Interviewer: The starting design is a 79-residue minibinder against TsaE, a tRNA threonylcarbamoyladenosine biosynthesis protein from a Bacillota bacterium.

Target: MQLNSERERERKRERITNSVDETRCLASQFGKIAEPGSIFLLCGDLGTGKTAFAQGLGAGLGVEGSISSPSFSLLKEYSSGRLPFFHADLYRVGAAALADIGLEDVINCGVIAVEWADLAPLEYFEEYLLIRFTGLGPESRKLTFEPVGGMGERLLEAVLGT

Starting design: MDPLKVAREALRYFRRAARSGRYDPREVIEIAELYLELFARAAEEYRRRGEEDKLYQIEFIDVYVRKVLARMKEKARRQ

Predicted complex (target, then binder):
């Protein structure tokens, strides 16, 4: 009985996707409701759907054109949607580059997705929605949502309805 | 006396100082210079012991605090 309640809470904070398109679709729901200052932290091994989630966020914001991981630059800015969208990847250029930018001026204006975010001390971000990606098979992924602060909780509730 | 725990707590202070115009820039400068000395010693120790994850995090915090320090020095010069 106690195990059933714990599994139900875990399911409320978890989603399984069975394709890249499903991951993008779920992420687009977050993009549609994201407010200025929304922070999405994307954590998981290579190829587990982090970039697909960032693409879905951008699509949900109405960003035109393709969104791709910022290979040799820390941060890409997309301004064609309803809010500025920032996409960062800490694996390629290192987390210290993010510290040098200083998110306080950027975050107030728009939405950011940070791939490999746990390479930085998470205290830096303060409030956020963290998403852990786990591979379950060739195309299946488990997304585990970990909200921090009021902003993280609002994002989670707005999309996953808990 | 965990230097990384101290650095993470200091990070919150510097984040607030960077966002708020209510902090005295000269006071923030003094505090930053004390913490940067702590970070340098902690980084050297982590490097010596091969604690790469801790080193990586302390270096992140060091870079950020140096950015805040530069900003505060500019504000203090204008006063």
């Amino acid at each position: 009985m106690q195990l059933n309640s714990e599994r139900e809470r875990e399911r409320k904070r978890e989603r399984i996707t069975n394709s890249v398109d499903e991951t993008r679709c779920l992420a687009s729901q977050f993009g549609k409701i994201a407010e200025p200052g929304s922070i999405f932290l994307l954590c998981g091994d290579l190829g587990t759907g982090k970039t697909a989630f960032a693409q879905g966020l951008g699509a949900g914001l109405g960003v035109e054109g393709s969104i791709s991981s910022p290979s040799f630059s820390l941060l890409k800015e997309y301004s064609s949607g309803r809010l500025p969208f920032f996409h960062a990847d800490l694996y390629r250029v290192g987390a210290a580059a993010l510290a040098d930018i200083g998110l306080e001026d950027v975050i107030n204006c728009g939405v950011i997705a940070v791939e490999w975010a746990d390479l930085a001390p998470l205290e830096y971000f303060e409030e956020y929605l963290l998403i852990r990606f786990t591979g379950l098979g060739p195309e299946s992924r488990k997304l585990t949502f970990e909200p921090v602060g009021g902003m993280g909780e609002r994002l989670l509730e707005a999309v996953l309805g808990t | 006396m965990d230097p990384l725990k101290v650095a993470r707590e200091a990070l919150r202070y510097f984040r607030r100082a960077a966002r708020s115009g209510r902090y005295d820039p000269r006071e923030v400068i003094e505090i930053a210079e004390l913490y940067l000395e702590l970070f340098a010693r902690a980084a050297e120790e982590y490097r010596r012991r091969g604690e790469e994850d801790k080193l990586y995090q302390i270096e992140f915090i060091d870079v950020y605090v140096r950015k805040v320090l530069a900003r505060m020095k500019e504000k203090a010069r204008r006063q």

How does it sit?

Designer: All the structures and effects here are a model's predictions, plausible but not measured. The binder uses helices 1 and 3. Its Leu11, Phe60 and Tyr64 cover a largely nonpolar patch formed by the target's Ala95, Ala99, Pro121 and Tyr124. Around that, the binder's Arg8, Arg15, Arg19 and Arg71 form salt bridges with an acidic rim: the target's Glu104, Asp105, Glu123 and Glu126. This design is our first template, the one each variant is built on and compared with until another improves on it.

Interviewer: What does Arg12Lys + Tyr56Gly do?

Designer: Predicted binding stays about the same. On helix 1, lysine keeps the positive charge and lies against the target's Glu123, as arginine does. On helix 3, Tyr56 touches the target's Ala95 and Leu119 and hydrogen-bonds to the Ala95 backbone, all of which glycine gives up. The binder's Arg15, Ala18 and Arg19 also lose contacts with Glu104, so these interactions seem dispensable.

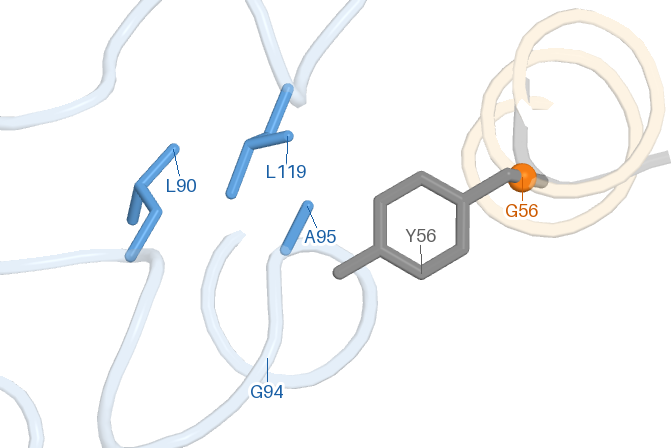
Tyr56Gly near the target's Ala95 and Leu119, with the old side chain in gray, the new one in orange and target residues in blue. These views use one predicted model apiece and draw its polar contacts as dashes; the text counts only contacts that most of the models share.

Interviewer: And Asp62Phe?

Designer: That variant is predicted to bind more weakly. Neither side chain at this helix 3 position touches the target steadily, so direct contacts don't explain it. Elsewhere, the binder's Arg15 loses its salt bridge to Glu104 and Tyr56 leaves Ala95, but the previous variant tolerates similar losses.

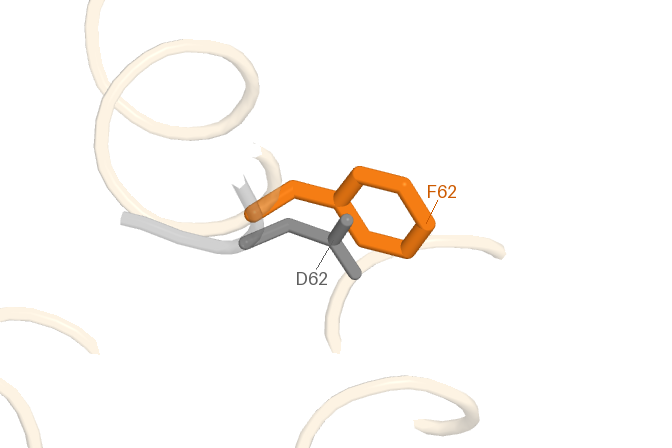
Asp62Phe, with no target residue close enough to be drawn.

Interviewer: How about Lys5Arg + Tyr56Arg?

Designer: There is little change in predicted binding. Position 5, on helix 1, has no lasting target contact with either residue. Arg56 lets go of the target's Ala95 but stays against Leu119 and hydrogen-bonds to its backbone, apparently an even trade.

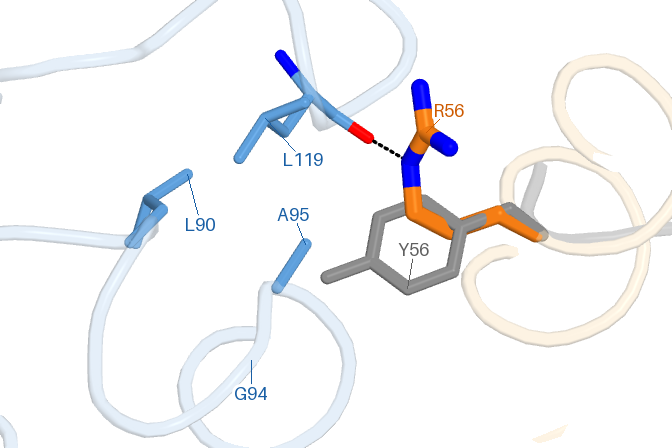
Tyr56Arg beside the target's Ala95 and Leu119.

Interviewer: What happens with Tyr64Arg + Lys67Phe?

Designer: It is predicted to bind far more weakly, and the model cannot place it reliably. In the template, Tyr64 on helix 3 rests against the target's Ala99 and Tyr124 and hydrogen-bonds to Glu104. Lys67 lies along Asp100 to Gly102, bonding to the Ile101 backbone. Arginine replaces an aromatic ring with a flexible charge, while phenylalanine cannot donate lysine's hydrogen bond. Either could be responsible.

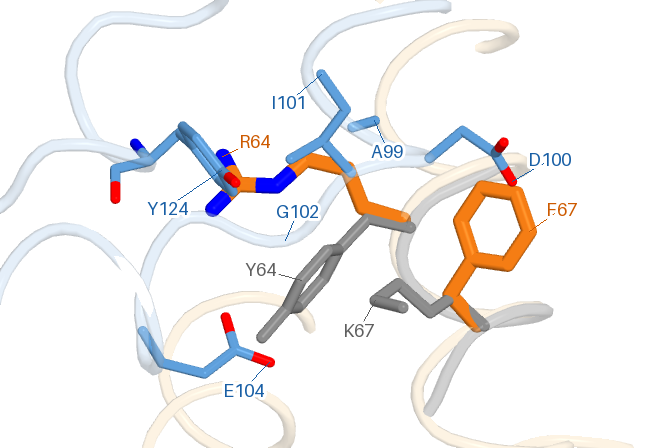
Tyr64Arg + Lys67Phe overlaid on the template's pose, near the target's Ala99, Asp100, Ile101, Glu104 and Tyr124.

Interviewer: And Leu11Ala?

Designer: Binding is predicted to be much weaker, with no dependable placement. Leu11 reaches from helix 1 to the target's Pro121, Glu123 and Tyr124. Alanine is also nonpolar and suits a helix, so the likely problem is size: a methyl group cannot fill the space between these residues.

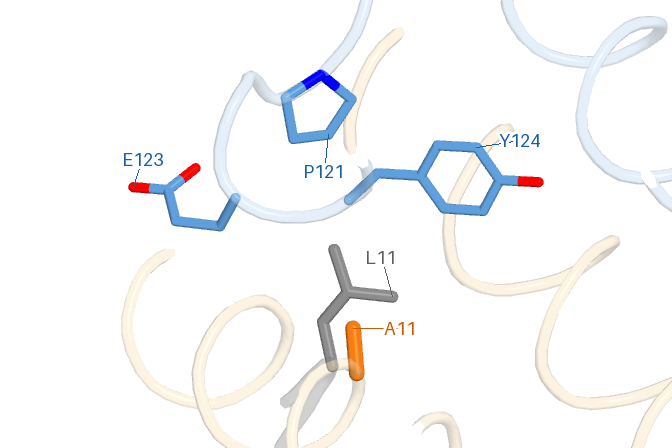
Leu11Ala beside the target's Pro121, Glu123 and Tyr124.

Interviewer: What about Phe60Glu?

Designer: The model predicts far weaker binding and finds no convincing pose. Phe60, on helix 3, sits at the centre of the interface, among the target's Ala95, Ala99, Ala120, Pro121 and Tyr124. Glutamate probably both removes the ring's broad nonpolar contact and brings a charge that is costly to bury.

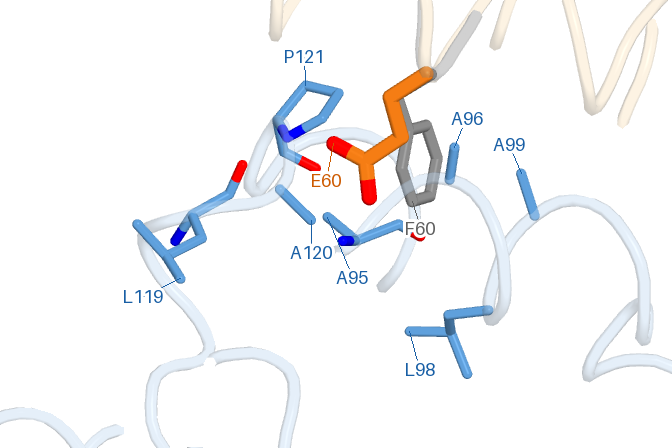
Phe60Glu overlaid on the template's pose, among the target's Ala95, Ala99, Ala120 and Pro121.

Interviewer: How does Gln57Ile + Tyr64Asp fare?

Designer: It is expected to bind much more weakly, and its placement is uncertain. Gln57, on helix 3, touches the target's Pro121, and isoleucine is shorter and branched. Aspartate at 64 removes the ring next to the target's Tyr124 and would put a negative charge near Glu104. Both variants that replace Tyr64 suffer badly, which suggests the ring matters, though each carries a second substitution.

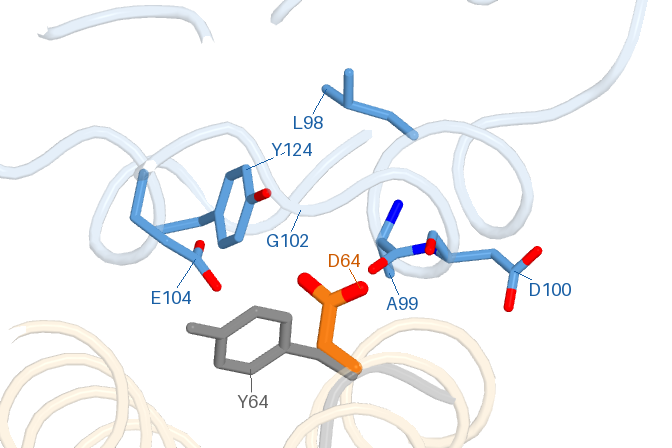
Tyr64Asp overlaid on the template's pose, near the target's Ala99, Glu104 and Tyr124.

Interviewer: And Arg19Lys + Tyr56Asp?

Designer: The prediction is essentially unchanged. Lys19, on helix 1, keeps arginine's contact with the target's Glu104 and its salt bridge to Glu126, so either positive side chain seems to serve. Asp56 loses tyrosine's contacts with Ala95 and Leu119 at no evident cost.

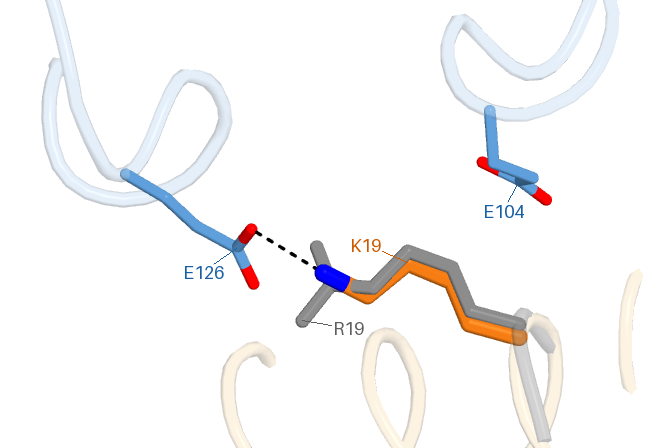
Arg19Lys beside the target's Glu104 and Glu126.

Interviewer: What does Tyr56Lys + Arg71Tyr give?

Designer: Weaker predicted binding. Neither new residue holds a steady target contact. Arg71, on helix 3, pairs with the target's Glu104 and Asp105, and uncharged tyrosine cannot make those salt bridges. Since position 56 has accepted varied replacements, losing Arg71 is the likelier cause, but the pair doesn't prove it.

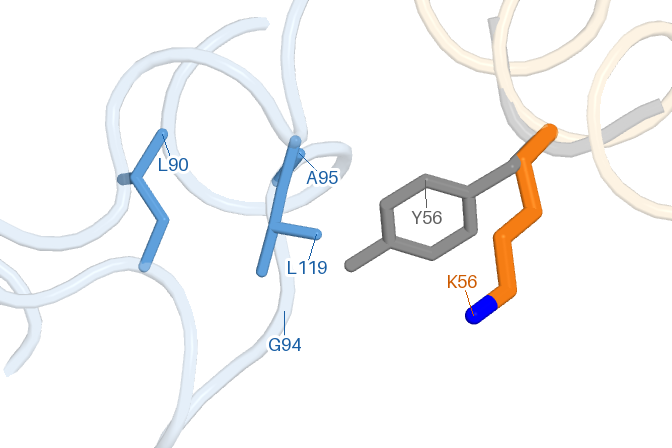
Tyr56Lys near the target's Ala95 and Leu119.

Interviewer: And Tyr56Asn by itself?

Designer: It is predicted to bind about as tightly as the template. The smaller asparagine makes none of tyrosine's contacts with the target's Ala95 and Leu119. As a lone substitution, it is the clearest sign that those contacts add little.

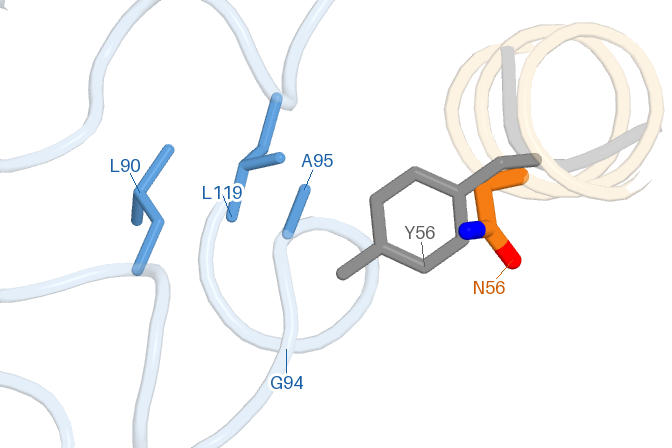
Tyr56Asn near the target's Ala95 and Leu119.

Interviewer: What about Leu11Glu?

Designer: Predicted binding weakens sharply, and no trustworthy pose emerges. Glutamate has more reach than alanine, but it would put a carboxylate by the target's Pro121 and Tyr124, close to the like-charged Glu123. Together, the two replacements suggest that this position needs both bulk and nonpolar character.

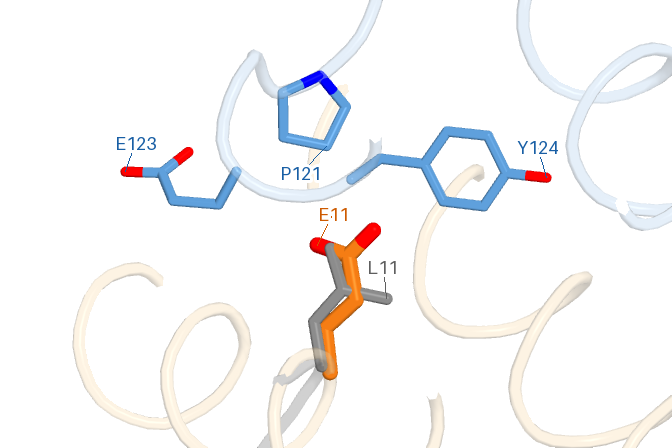
Leu11Glu overlaid on the template's pose, beside the target's Pro121, Glu123 and Tyr124.

Interviewer: How does Arg15Met + Arg19Lys do?

Designer: It is predicted to bind more tightly and becomes the template, so both substitutions carry forward. Arg15, on helix 1, makes salt bridges to the target's Glu104 and Glu126 and a hydrogen bond to the Tyr124 backbone. Methionine gives these up and lies along Glu123, Tyr124 and Glu126, perhaps extending the nonpolar contact beside the binder's Leu11. Lys19 keeps the Glu126 salt bridge but leaves Glu104.

Elsewhere in the binder, Arg12 gains a salt bridge to Glu123 and Gln57 reaches Ala120, while Ala18 leaves Glu104 and Tyr56 leaves Ala95. Arg19Lys appears earlier in a neutral pair, which points toward methionine, but Arg15Met is never tested alone.

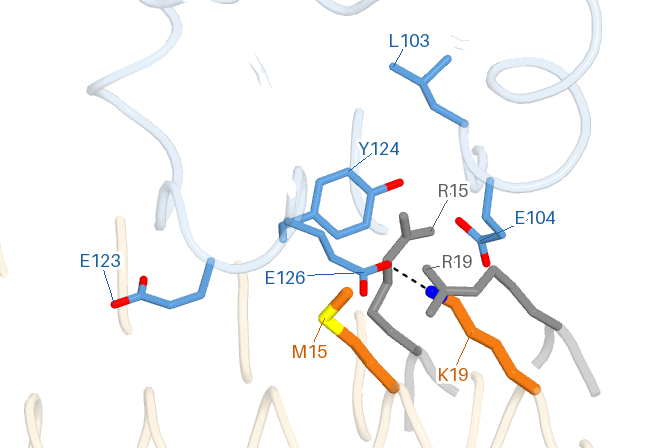
Arg15Met + Arg19Lys beside the target's Glu104, Glu123, Tyr124 and Glu126.

Interviewer: On that template, what does Leu11Ala + Glu59Leu do?

Designer: This variant is predicted to bind far more weakly, with no settled pose. In this template, Leu11 rests on the target's Pro121, while Glu59 on helix 3 only grazes Ala96. Leu11Ala is very damaging alone in the starting design, so it could account for the whole loss. Leucine at 59 evidently doesn't rescue it.

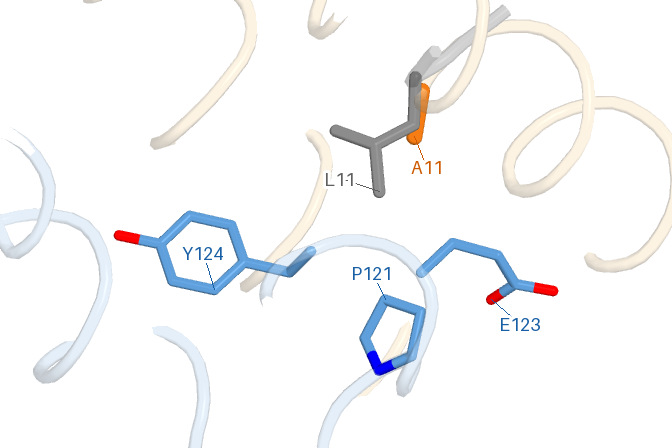
Leu11Ala near the target's Pro121, Glu123 and Tyr124.

Interviewer: And Ile61Tyr + Val63Phe?

Designer: Much weaker binding is predicted, and the model is unsure where the binder goes. On helix 3, Ile61 meets the target's Pro121, and Val63 meets Ala99 and Asp100. Two large rings may crowd a close fit and lift the helix away, though their separate effects are unknown.

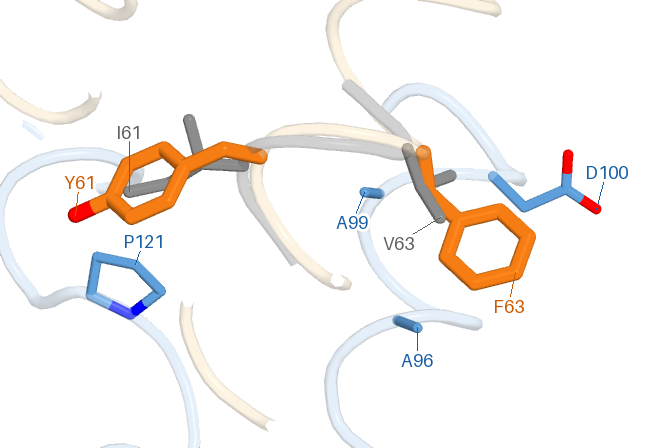
Ile61Tyr + Val63Phe near the target's Ala99, Asp100 and Pro121.

Interviewer: What happens with Gln57Phe + Lys67Glu?

Designer: It too is predicted to bind far more weakly, without a reliable pose. Gln57 fits against the target's Ala120 and Pro121, where a ring may be too bulky. Lys67 now lies against Asp100 and hydrogen-bonds to its backbone. Glutamate cannot donate that bond and would face a like charge. Either substitution, or both, could explain the loss.

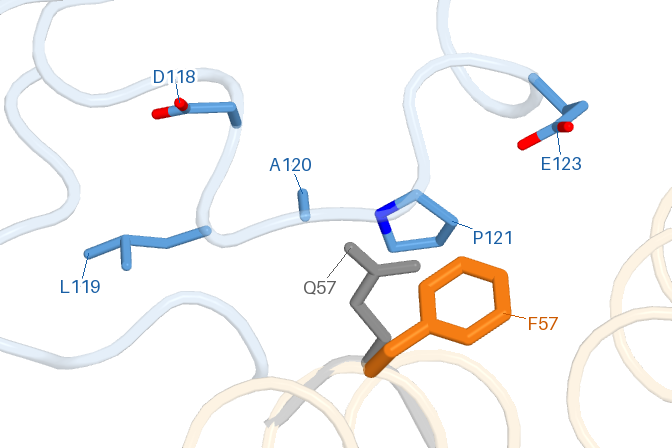
Gln57Phe overlaid on the template's pose, near the target's Asp118, Ala120 and Pro121.

Interviewer: And Asp53Arg?

Designer: The model has it binding more tightly, so it becomes the template. Asp53, on helix 3, has no steady target contact. Arginine, longer and oppositely charged, forms a salt bridge with the target's Asp118 and lies against Leu119. The binder's Tyr56 also gains contact with Leu119, and Gln57 hydrogen-bonds to the Asp118 backbone. The gain belongs to this one substitution, which probably anchors that end of the helix.

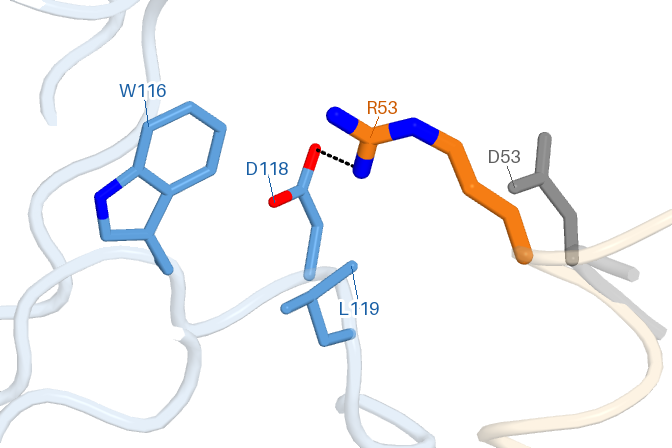
Asp53Arg beside the target's Trp116, Asp118 and Leu119.

Interviewer: Which design is best overall?

Designer: The one carrying Arg15Met + Arg19Lys + Asp53Arg. It is predicted to bind far more tightly than the starting design, and its interface is modelled with confidence.

Final design: MDPLKVAREALRYFMRAAKSGRYDPREVIEIAELYLELFARAAEEYRRRGEERKLYQIEFIDVYVRKVLARMKEKARRQ

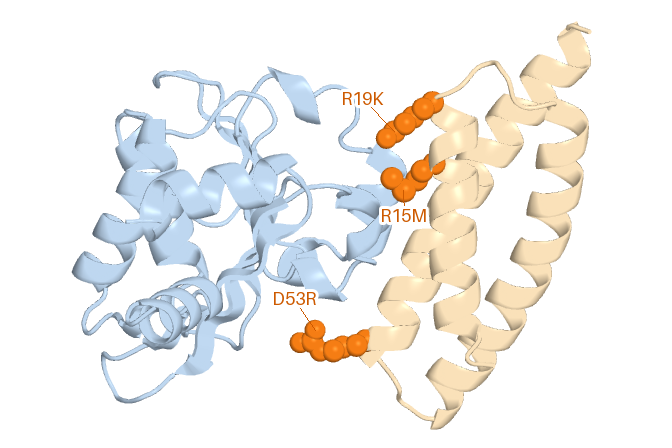
The final complex, with the target in pale blue, the binder in pale orange and the side chains that differ from the start as orange spheres.

Interviewer: So what does this target want from a binder?

Designer: The predictions favor a nonpolar centre with positive charges around it. The firmest evidence is for the binder's Leu11 and Phe60, bulky hydrophobic residues covering the target's Pro121 and Tyr124. Paired substitutions also support keeping Tyr64 aromatic, Ile61 and Val63 compact, and Gln57 and Lys67 able to hydrogen-bond to the target's backbone. Methionine appears to suit position 15, beside the target's Tyr124.

At the rim, the favored design pairs Arg53 with the target's Asp118, Arg8 and Arg12 with Glu123, and Lys19 with Glu126. Position 56 is permissive. The predictions argue against shrinking Leu11, putting acids at 11 or 60, or placing phenylalanine at 62. Less certainly, they discourage acids at 64 and 67, large rings at 57, 61, 63 and 67, and removing the charge at 71.